Student: The target is a phage-related protein from Xanthomonadaceae, and the binder is an antibody Fv, each chain numbered straight through from its first residue.
Target sequence: MRLRLLTSGQWQVAALIDDRDRCEVLEALNALAANKQTEATAAGFRVWWEQIPAEGPRQLSDAVYHRVDAKNEIYEFCKRAHRVLCFEAGGRLIVCSHVMPKGTQKTPKKEVERAVKLKKEYERALVNGGVEIVEDDE
Starting VH and VL: VH: QVQLVQSGAEVKKPGASVKVSCKASGYNILYAPQHWVRQAPGQRPEWMGWIYVLLRLIKYSQKFQDRVNLTRDTSASTVFMELINLRFEDTAIYYCIRAPGFDPWGQGTLVTVSS VL: EIVLTQSPLSLPVTLGQPASISCRSSQDLLNDDGDQLLNWFQQRPGQSPRRLIYKASNRSSGVPDRFSGSGSGTDFTLRISRVEAEDIGVYYCMQSLQGEKTFGQGTRLEIK

Computed backbone of the complex, before any changes:
Amino acid sequence: MRLRLLTSGQWQVAALIDDRDRCEVLEALNALAANKQTEATAAGFRVWWEQIPAEGPRQLSDAVYHRVDAKNEIYEFCKRAHRVLCFEAGGRLIVCSHVMPKGTQKTPKKEVERAVKLKKEYERALVNGGVEIVEDDE
Amino acid sequence: QVQLVQSGAEVKKPGASVKVSCKASGYNILYAPQHWVRQAPGQRPEWMGWIYVLLRLIKYSQKFQDRVNLTRDTSASTVFMELINLRFEDTAIYYCIRAPGFDPWGQGTLVTVSS
Amino acid sequence: EIVLTQSPLSLPVTLGQPASISCRSSQDLLNDDGDQLLNWFQQRPGQSPRRLIYKASNRSSGVPDRFSGSGSGTDFTLRISRVEAEDIGVYYCMQSLQGEKTFGQGTRLEIK
């Protein structure tokens, strides 16, 4: 399993690179950044990730970062009209599943299930020592 | 290009210990696990364990868990494998390997255990 | 523990002719993602191993197209379409399905 490093800081934030060498989360963030109505949202996620304190993202306000599934420990970052579903991956690493629009006050079950599936894939790959993080260009 | 350069060959007595270094270049050792495998003369390779520096995780093979210790020096881009209480059967070439691809392998470190 | 059994253990070949090496696993190597987690390595005399094939059938970068892998479940094959002198060495299969990695006994490829 290969993960793209999105942001480095006290904590690392990464997202899946698929079998076609695509990172859906990065592409979604770039699409938000390219639109004047959403560019501030894209920048805001990056600023929040850079500023995650050493104690972790749970130190951020509940409006910024909160749990959406207690059973599987799925979390989301919420900014304006968008959510980024994620999980705490061990060490000081957060793995993002996907970016979605905020249509309702609750995250739909199908979106949570998608993040849970990725978390289980990650956990299987990790047991095998089969997870790597790929940096962007310096 | 990704390279793993290991420390030189060692000759040890039974009951001693050995510490093999593996210096990585071309990637950041925080972001990928390093595996260790040994190969005794004329025998199949044996997996010993892995270390993932960022995640602070180490996994040992059941065979070696009581005698192997994996450590790191992140500032030197180096991981170490220590094997204690050496026996004659520990005579082998020891390899460090970047994962998950199991490619490349280090050049190998011959450890000879003799009285 | 997953046991891998290679055959043959010694394979004398004529230059320019095809060669095939079999690897049998004691367990199915299919993971939940649909991948066959069997790998093939080449160890030339005096050198460290080099990965040839991953996920049963994918060639590593820089591996000549005369090398191919096939198989599923418990039965896997490495094929060399035309053996060259540089292909002499020992070939190992390895399973990466479980955390405890295991290797086959090796197949020594030699020129007749």
């Amino acid at each position: 399993m290969r993960l793209r490093l999105l942001t480095s800081g006290q904590w690392q934030v990464a997202a899946l690179i698929d079998d076609r060498d695509r990172c859906e989360v990065l592409e979604a963030l770039n699409a938000l950044a390219a639109n004047k109505q959403t560019e501030a949202t894209a920048a805001g996620f990056r600023v929040w990730w850079e500023q995650i304190p050493a104690e972790g993202p749970r130190q951020l306000s509940d409006a910024v970062y909160h749990r959406v599934d207690a059973k599987n420990e799925i979390y989301e970052f919420c900014k304006r009209a968008h959510r980024v579903l994620c999980f705490e991956a061990g060490g000081r690493l957060i793995v993002c599943s996907h970016v979605m629009p905020k249509g309702t006050q609750k995250t739909p079950k199908k979106e949570v299930e998608r993040a849970v599936k990725l978390k289980k894939e990650y956990e299987r790959a990790l047991v095998n020592g089969g997870v790597e993080i790929v940096e962007d260009d310096e | 290009q990704v390279q793993l350069v290991q420390s030189g060959a060692e000759v040890k007595k039974p009951g001693a210990s050995v510490k093999v270094s593996c210096k990585a270049s071309g990637y950041n050792i925080l972001y990928a696990p390093q595996h260790w495998v040994r190969q005794a003369p004329g025998q199949r390779p044996e997996w010993m364990g892995w270390i993932y520096v960022l995640l602070r995780l180490i996994k040992y093979s059941q065979k070696f868990q009581d005698r192997v210790n994996l450590t790191r020096d992140t500032s030197a881009s180096t991981v170490f494998m220590e094997l204690i209480n050496l026996r004659f059967e520990d005579t082998a070439i020891y390899y460090c390997i970047r994962a998950p691809g199991f490619d490349p392998w280090g050049q190998g470190t011959l450890v000879t255990v003799s009285s | 523990e997953i046991v891998l059994t290679q055959s043959p253990l010694s394979l004398p070949v004529t230059l320019g002719q095809p060669a095939s090496i079999s690897c049998r696993s004691s367990q199915d190597l299919l993971n939940d993602d649909g991948d066959q987690l069997l790998n093939w390595f080449q160890q030339r005399p005096g050198q460290s191993p080099r990965r040839l094939i991953y996920k049963a059938s994918n060639r590593s970068s820089g591996v000549p197209d005369r090398f191919s892998g096939s198989g599923s479940g418990t039965d896997f094959t490495l094929r060399i379409s035309r053996v060259e002198a540089e292909d002499i060495g020992v070939y190992y299969c390895m399973q990466s399905l479980q955390g405890e990695k295991t290797f086959g006994q090796g197949t020594r490829l030699e020129i007749k």
All structures and binding outcomes discussed here are computed, and none has been measured.

Student: The first step makes four replacements: VH Y31K/W50F/Y52L and VL D32Y. Position 31 is in CDR-H1, 50 and 52 are in CDR-H2, and VL 32 is in CDR-L1. How does it compare with the starting design?

Tutor: It underperforms the reference in silico, so the starting design stays. Y31 lies against target L5, I133 and E135. K31 gains a salt bridge with E135 but loses L5. Y52 bonds through its side chain to the backbone of V131, while L52 only grazes that residue. F50 still covers G129, and VL Y32 still touches R124 but no longer pairs with its charge. A likely factor is the loss of polar partners at 52 and VL 32, though four simultaneous changes can't be separated.

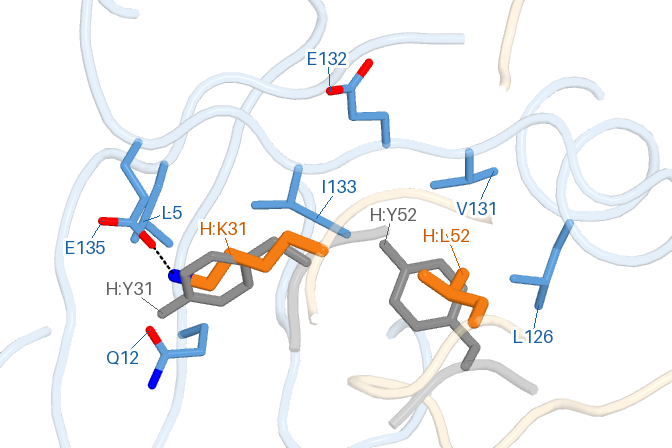
Old side chains are gray, new ones orange and target residues blue: VH Y31K and Y52L near L5, V131, I133 and E135. In every panel, a dashed line is a polar contact in that particular model; the text follows the consensus of the predictions, so the two can differ.

Student: Next is a single replacement in CDR-H1, VH P33H. Proline is compact and nonpolar, while histidine is a polar ring. What happens?

Tutor: The variant outperforms the reference by a wide margin in silico and becomes the new reference. P33 touches only G129. H33 reaches L126, G129 and V131, and its side chain hydrogen-bonds to the backbone of L126, G130 and V131. Its own backbone also bonds with that of V131. Nearby, R98 gains a salt bridge with target E132, while Y52 gives up its contacts with V131. The plausible reason is that a polar ring can satisfy exposed backbone groups that proline's side chain cannot.

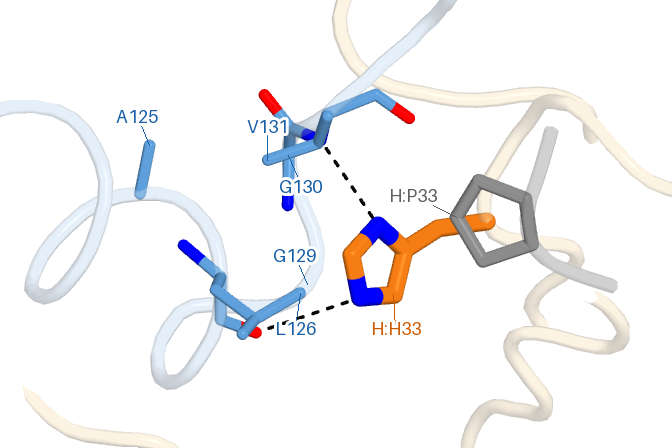
VH P33H beside target residues A125, L126, G129, G130 and V131.

Student: With H33 kept, the following step combines VH N28S/L55Y/L57G with VL G99K. Positions 55 and 57 are in CDR-H2, and VL 99 is in CDR-L3. Does it help?

Tutor: No, it underperforms in silico, and the reference is unchanged. L57 covers target L126, and G57 has no lasting contact. Y55 keeps G90 and L126 but loses G91. K99 does gain V127 and a backbone hydrogen bond to N128, and position 28 only skims E135 either way. Losing a greasy side chain opposite L126 may outweigh those gains, but the step doesn't isolate it.

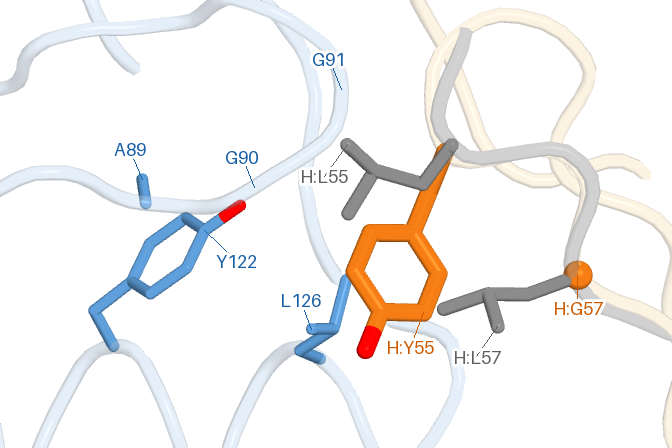
VH L55Y and L57G near target residues G90, G91, Y122 and L126.

Student: Then come two replacements, VH L54S in CDR-H2 and VL D32W in CDR-L1. One trades a greasy side chain for a small polar one, the other an acid for a large aromatic. The result?

Tutor: The pair underperforms severely in silico and is dropped. L54 rests on target L93, and S54 touches nothing steadily. W32 spans E121 and R124, where D32 met R124 alone. The binder also shifts on the target, costing Y31 its contact with L5 and VL D33 its salt bridge with R124. Bulk at VL 32 may help cause that shift, but L54S could contribute too.

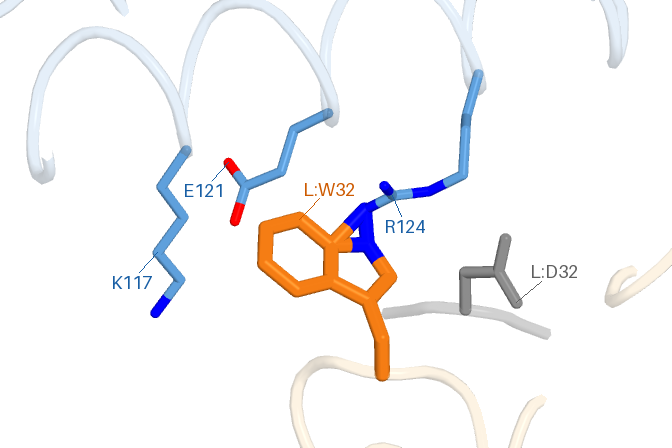
VL D32W near target residues K117, E121 and R124.

Student: What about VH L55F/P100S with VL D33S/G99L? P100 is in CDR-H3, and D33 is in CDR-L1.

Tutor: This combination is also predicted to be far weaker than the reference, which stays. F55 keeps the neighbors of L55 and adds target Y122. S100 holds G130 but loses E132. S33 forms hydrogen bonds with E121 and R124 in place of the salt bridge D33 makes with R124, and L99 gains only a glancing touch on V127. The lost charge pairing is a reasonable suspect, but these contacts hardly explain so large a drop.

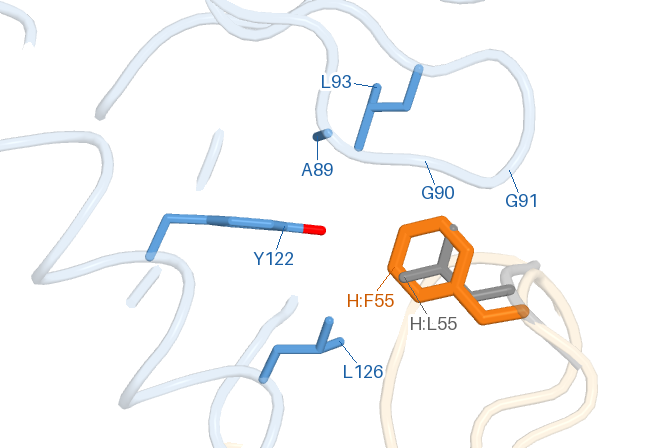
VH L55F near target residues G90, G91, L93, Y122 and L126.

Student: Now one replacement alone, VH Y31E in CDR-H1, which puts an acid where an aromatic ring was. How does it fare?

Tutor: It greatly underperforms in silico, so Y31 remains. In the reference, Y31 sits among target L5, Q12, I133 and E135, with a backbone-to-backbone hydrogen bond to I133. E31 keeps none of this, and the whole binder moves. A negative charge close to target E135 would be expected to repel, which offers a simple reason.

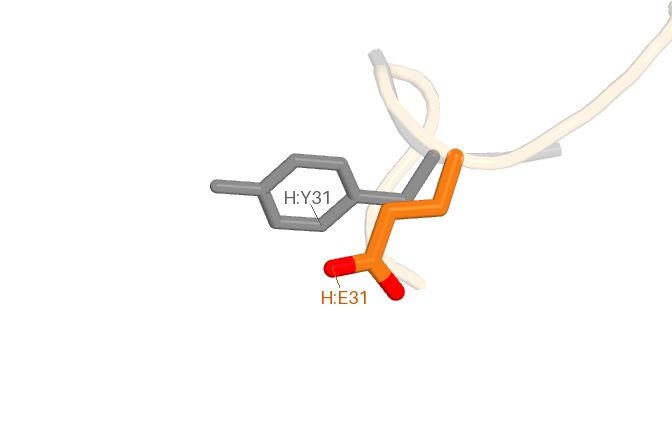
VH Y31E, with the old binder laid onto the new pose; no target residue is close enough to be drawn.

Student: The next step is VH W50Q/P100L. Glutamine is polar where tryptophan is broad and aromatic, and leucine is more flexible than proline. Better or worse?

Tutor: Far worse in silico, and the reference holds. W50 covers target V127 and G129. Q50 instead bonds through its side chain to the backbone of V127, so it gains polarity but loses surface. L100 touches G129 and G130 but leaves E132. Elsewhere, Y52 and L54 pick up contacts while Y31 loses L5. The reduced aromatic surface at 50 may matter, though P100L is an equal suspect.

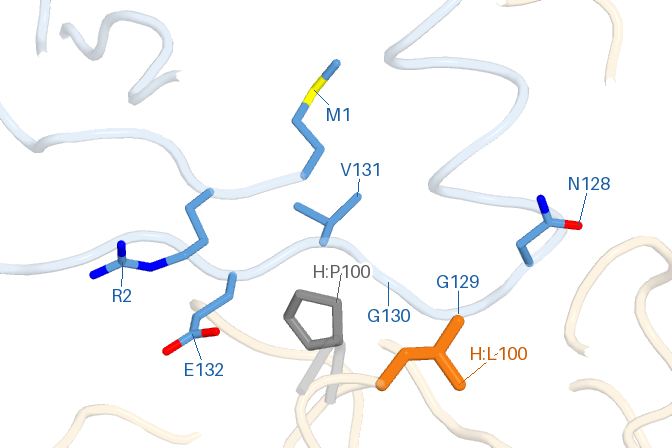
VH P100L near target residues M1, R2, G129, G130, V131 and E132.

Student: Back to position 33, with VH H33D alone. Aspartate is also polar, but shorter and negatively charged. Is that enough?

Tutor: It isn't. The variant underperforms drastically in silico, and H33 stays. The model no longer settles on a reliable placement for the binder, so there are no new contacts to read. What is at stake is H33's side-chain bonding to the backbone of L126, G130 and V131. Aspartate's charge and shorter reach probably suit that site poorly.

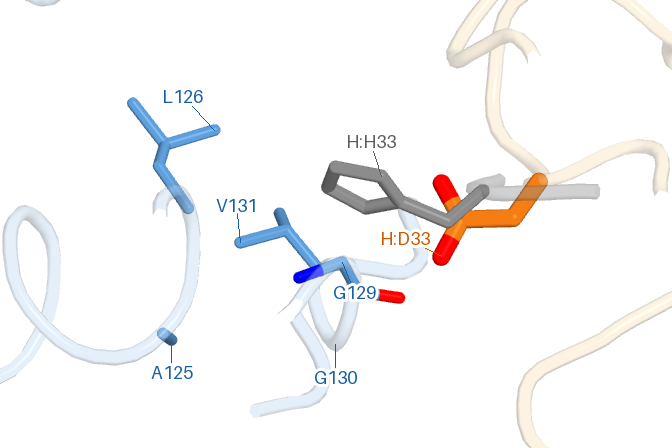
VH H33D beside target residues A125, L126, G129, G130 and V131.

Student: And VH H33W, again alone? Tryptophan keeps an aromatic ring but is much larger.

Tutor: That too falls far below the reference in silico and is set aside. Again the prediction gives no dependable pose. Since H33 already touches L126, G129 and V131, the likeliest problem is size.

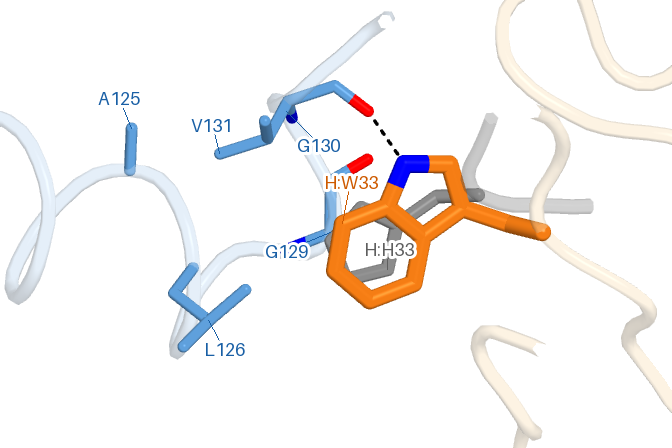
VH H33W beside target residues A125, L126, G129, G130 and V131.

Student: Now VH Y31F/L55S. The first removes only a hydroxyl, and the second swaps a greasy side chain for a small polar one. What is the verdict?

Tutor: The pair outperforms in silico and becomes the reference, so F31 and S55 carry forward. F31 keeps every contact of Y31: L5, Q12, I133, E135 and the backbone bond to I133. S55 merely brushes the G90 and L126 region that L55 covers, while Y52 regains V131. The hydroxyl at 31 seems dispensable, but the contacts don't show where the gain comes from, or which replacement brings it.

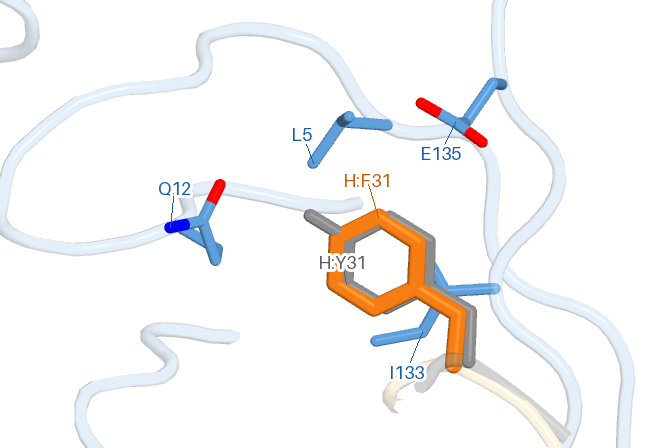
VH Y31F near target residues L5, Q12, I133 and E135.

Student: The next four are VH N28Q/F31Y/P100Y and VL D33K, which restores tyrosine at 31 and reverses a charge in CDR-L1. Does this improve on the new reference?

Tutor: It underperforms by a large margin in silico, so F31 and the rest stay. Y31 has the same contacts as F31, and Q28 grazes E135 just as N28 does. Y100 leaves G130 and V131 for M1 and R2, keeping E132. K33 loses the salt bridge with R124, although VL D32 forms one instead. A positive charge near target R124 is probably unfavorable, but P100Y may share the blame.

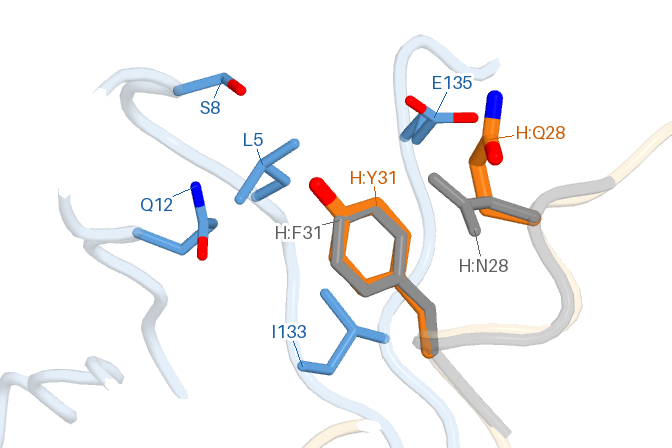
VH F31Y and N28Q near target residues L5, S8, Q12, I133 and E135.

Student: VH R98Y comes next, by itself, in CDR-H3. It replaces a positive charge with a neutral aromatic. What does it do?

Tutor: It underperforms in silico, and R98 is retained. R98 forms a salt bridge with target E132. Y98 still meets E132, through a hydrogen bond and direct contact, but P100 loses V131. The simplest inference is that a neutral partner compensates poorly for a lost opposite charge.

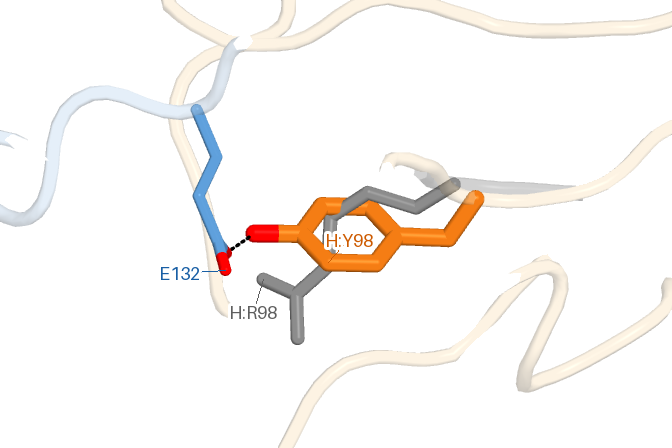
VH R98Y beside target residue E132.

Student: Then VH F31L/Y52T/L57E/P100Y, four replacements across the three heavy-chain loops. How do they do together?

Tutor: Very poorly: the set falls far short of the reference in silico and is discarded. No trustworthy pose emerges, so the contacts can't assign blame. In the reference, F31 and Y52 present aromatic rings, and L57 meets L126. An acid at 57 facing that greasy residue is one plausible fault among several.

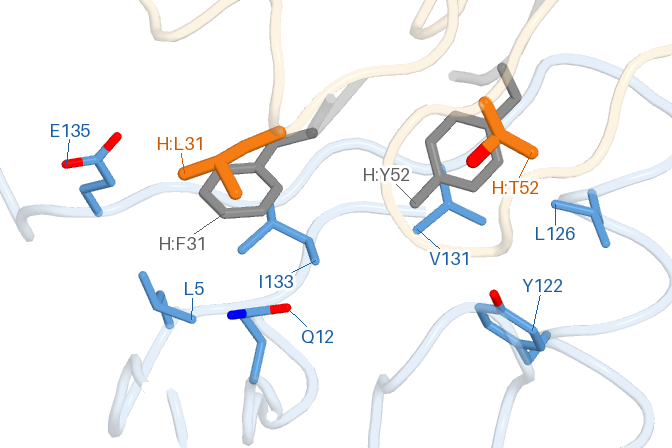
VH F31L and Y52T near target residues L5, Q12, L126, V131, I133 and E135.

Student: The following step stays in the light chain: VL N31D/D33N/S96D/G99P. The first two are in CDR-L1, the others in CDR-L3. Any change?

Tutor: Essentially none. It performs on a par with the reference in silico, so it isn't carried forward. Position 31 has no steady target contact before or after. N33 gives up the salt bridge with R124, but D32 gains one. D96 keeps its backbone hydrogen bond to N128, and P99 rests on V127 and N128, where G99 only skims N128. Gains and losses may simply cancel.

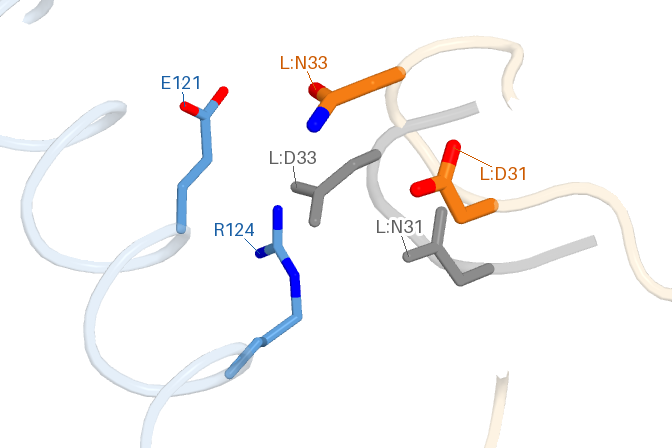
VL D33N and N31D near target residues E121 and R124.

Student: VL S96D/G99P returns in the next step, now with VL S60D in CDR-L2 and VH Y52F. D33 is left alone. Does that matter?

Tutor: This version outperforms in silico and becomes the reference, with all four replacements kept. F52 holds the same target residues as Y52, L126 and V131. P99 again covers V127 and N128, D96 keeps its backbone bond to N128, and W50 gains a side-chain bond to the backbone of V127. Position 60 touches nothing steadily. Phenylalanine may suit this greasy patch, since Y52's hydroxyl has no recorded bond in the previous reference. Still, the gain belongs to the group, and keeping D33 could also explain the difference from the tied step.

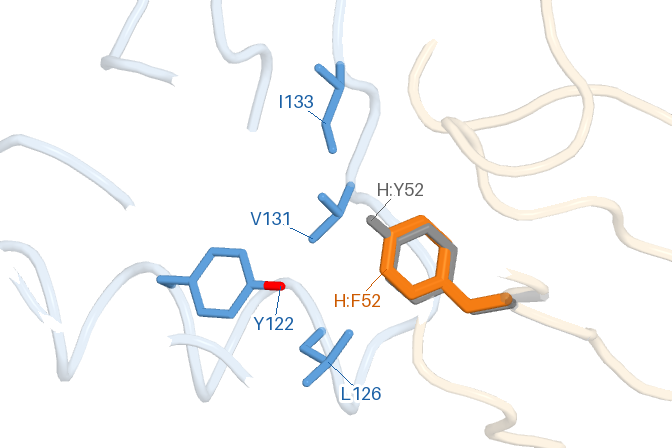
VH Y52F near target residues Y122, L126, V131 and I133.

Student: One more set: VH H33R/F52L with VL D32E/Q98N. Arginine is polar but long and charged. What follows?

Tutor: It underperforms heavily in silico, and the reference survives. The model finds no convincing pose, so individual effects are hidden. H33R is a natural suspect, because a long charged side chain replaces a compact ring at a close-fitting site, but the other three changes can't be cleared.

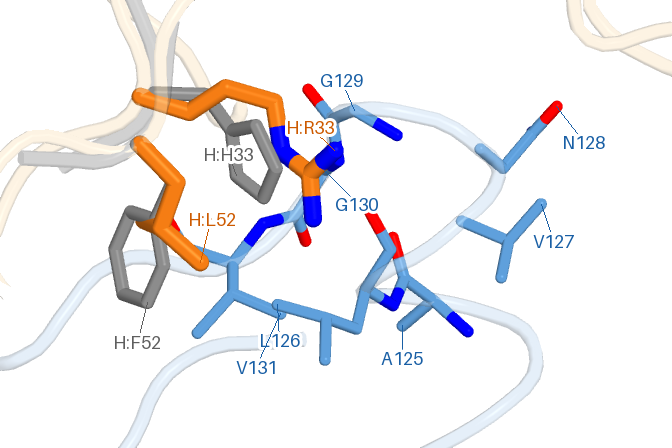
VH H33R and F52L laid onto the earlier pose, near target residues L126, G129, G130 and V131.

Student: So which design stands at the end?

Tutor: The reference from the Y52F step, which is predicted to be far better than the start. It carries VH Y31F/P33H/Y52F/L55S and VL S60D/S96D/G99P.
Final VH and VL: VH: QVQLVQSGAEVKKPGASVKVSCKASGYNILFAHQHWVRQAPGQRPEWMGWIFVLSRLIKYSQKFQDRVNLTRDTSASTVFMELINLRFEDTAIYYCIRAPGFDPWGQGTLVTVSS VL: EIVLTQSPLSLPVTLGQPASISCRSSQDLLNDDGDQLLNWFQQRPGQSPRRLIYKASNRDSGVPDRFSGSGSGTDFTLRISRVEAEDIGVYYCMQDLQPEKTFGQGTRLEIK

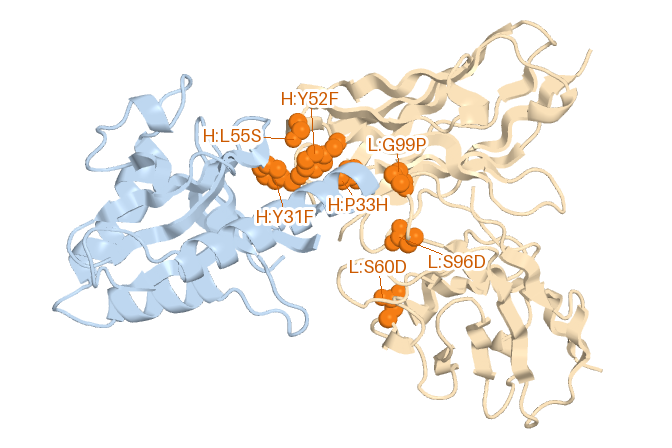
The whole final complex, with the target pale blue, the binder pale orange and the side chains that differ from the start as orange spheres.

Student: What does this target want from a binder?

Tutor: The predictions favor, above all, histidine at VH 33: a compact polar ring that bonds to the target's backbone around L126 and V131. Proline is far weaker there, and aspartate and tryptophan each fail alone. Arginine fails too, though in a group.

At VH 31 they favor an aromatic side chain against L5, Q12, I133 and E135. Glutamate clearly hurts, while lysine and leucine appear only in losing groups. VH 98 should stay positive to pair with E132.

Other lessons are less certain, because edits came together. Phenylalanine works at VH 52 against L126 and V131, and W50, L54, L57 and P100 are best left alone, since every set that alters them loses. Serine at VH 55 belongs to a winning pair, whereas tyrosine and phenylalanine there sit in losing sets.

In the light chain, D33 looks worth keeping for its salt bridge with R124: lysine and serine come with large losses, asparagine with a tie. Proline at VL 99 suits V127 and N128 better than lysine or leucine seems to, and aspartate is tolerated at VL 96. In short, the predictions favor snug aromatics on the greasy strands, polar groups for exposed backbone, and opposite charges at E132 and R124. They warn against bulk or charge at VH 33 and an acid near E135.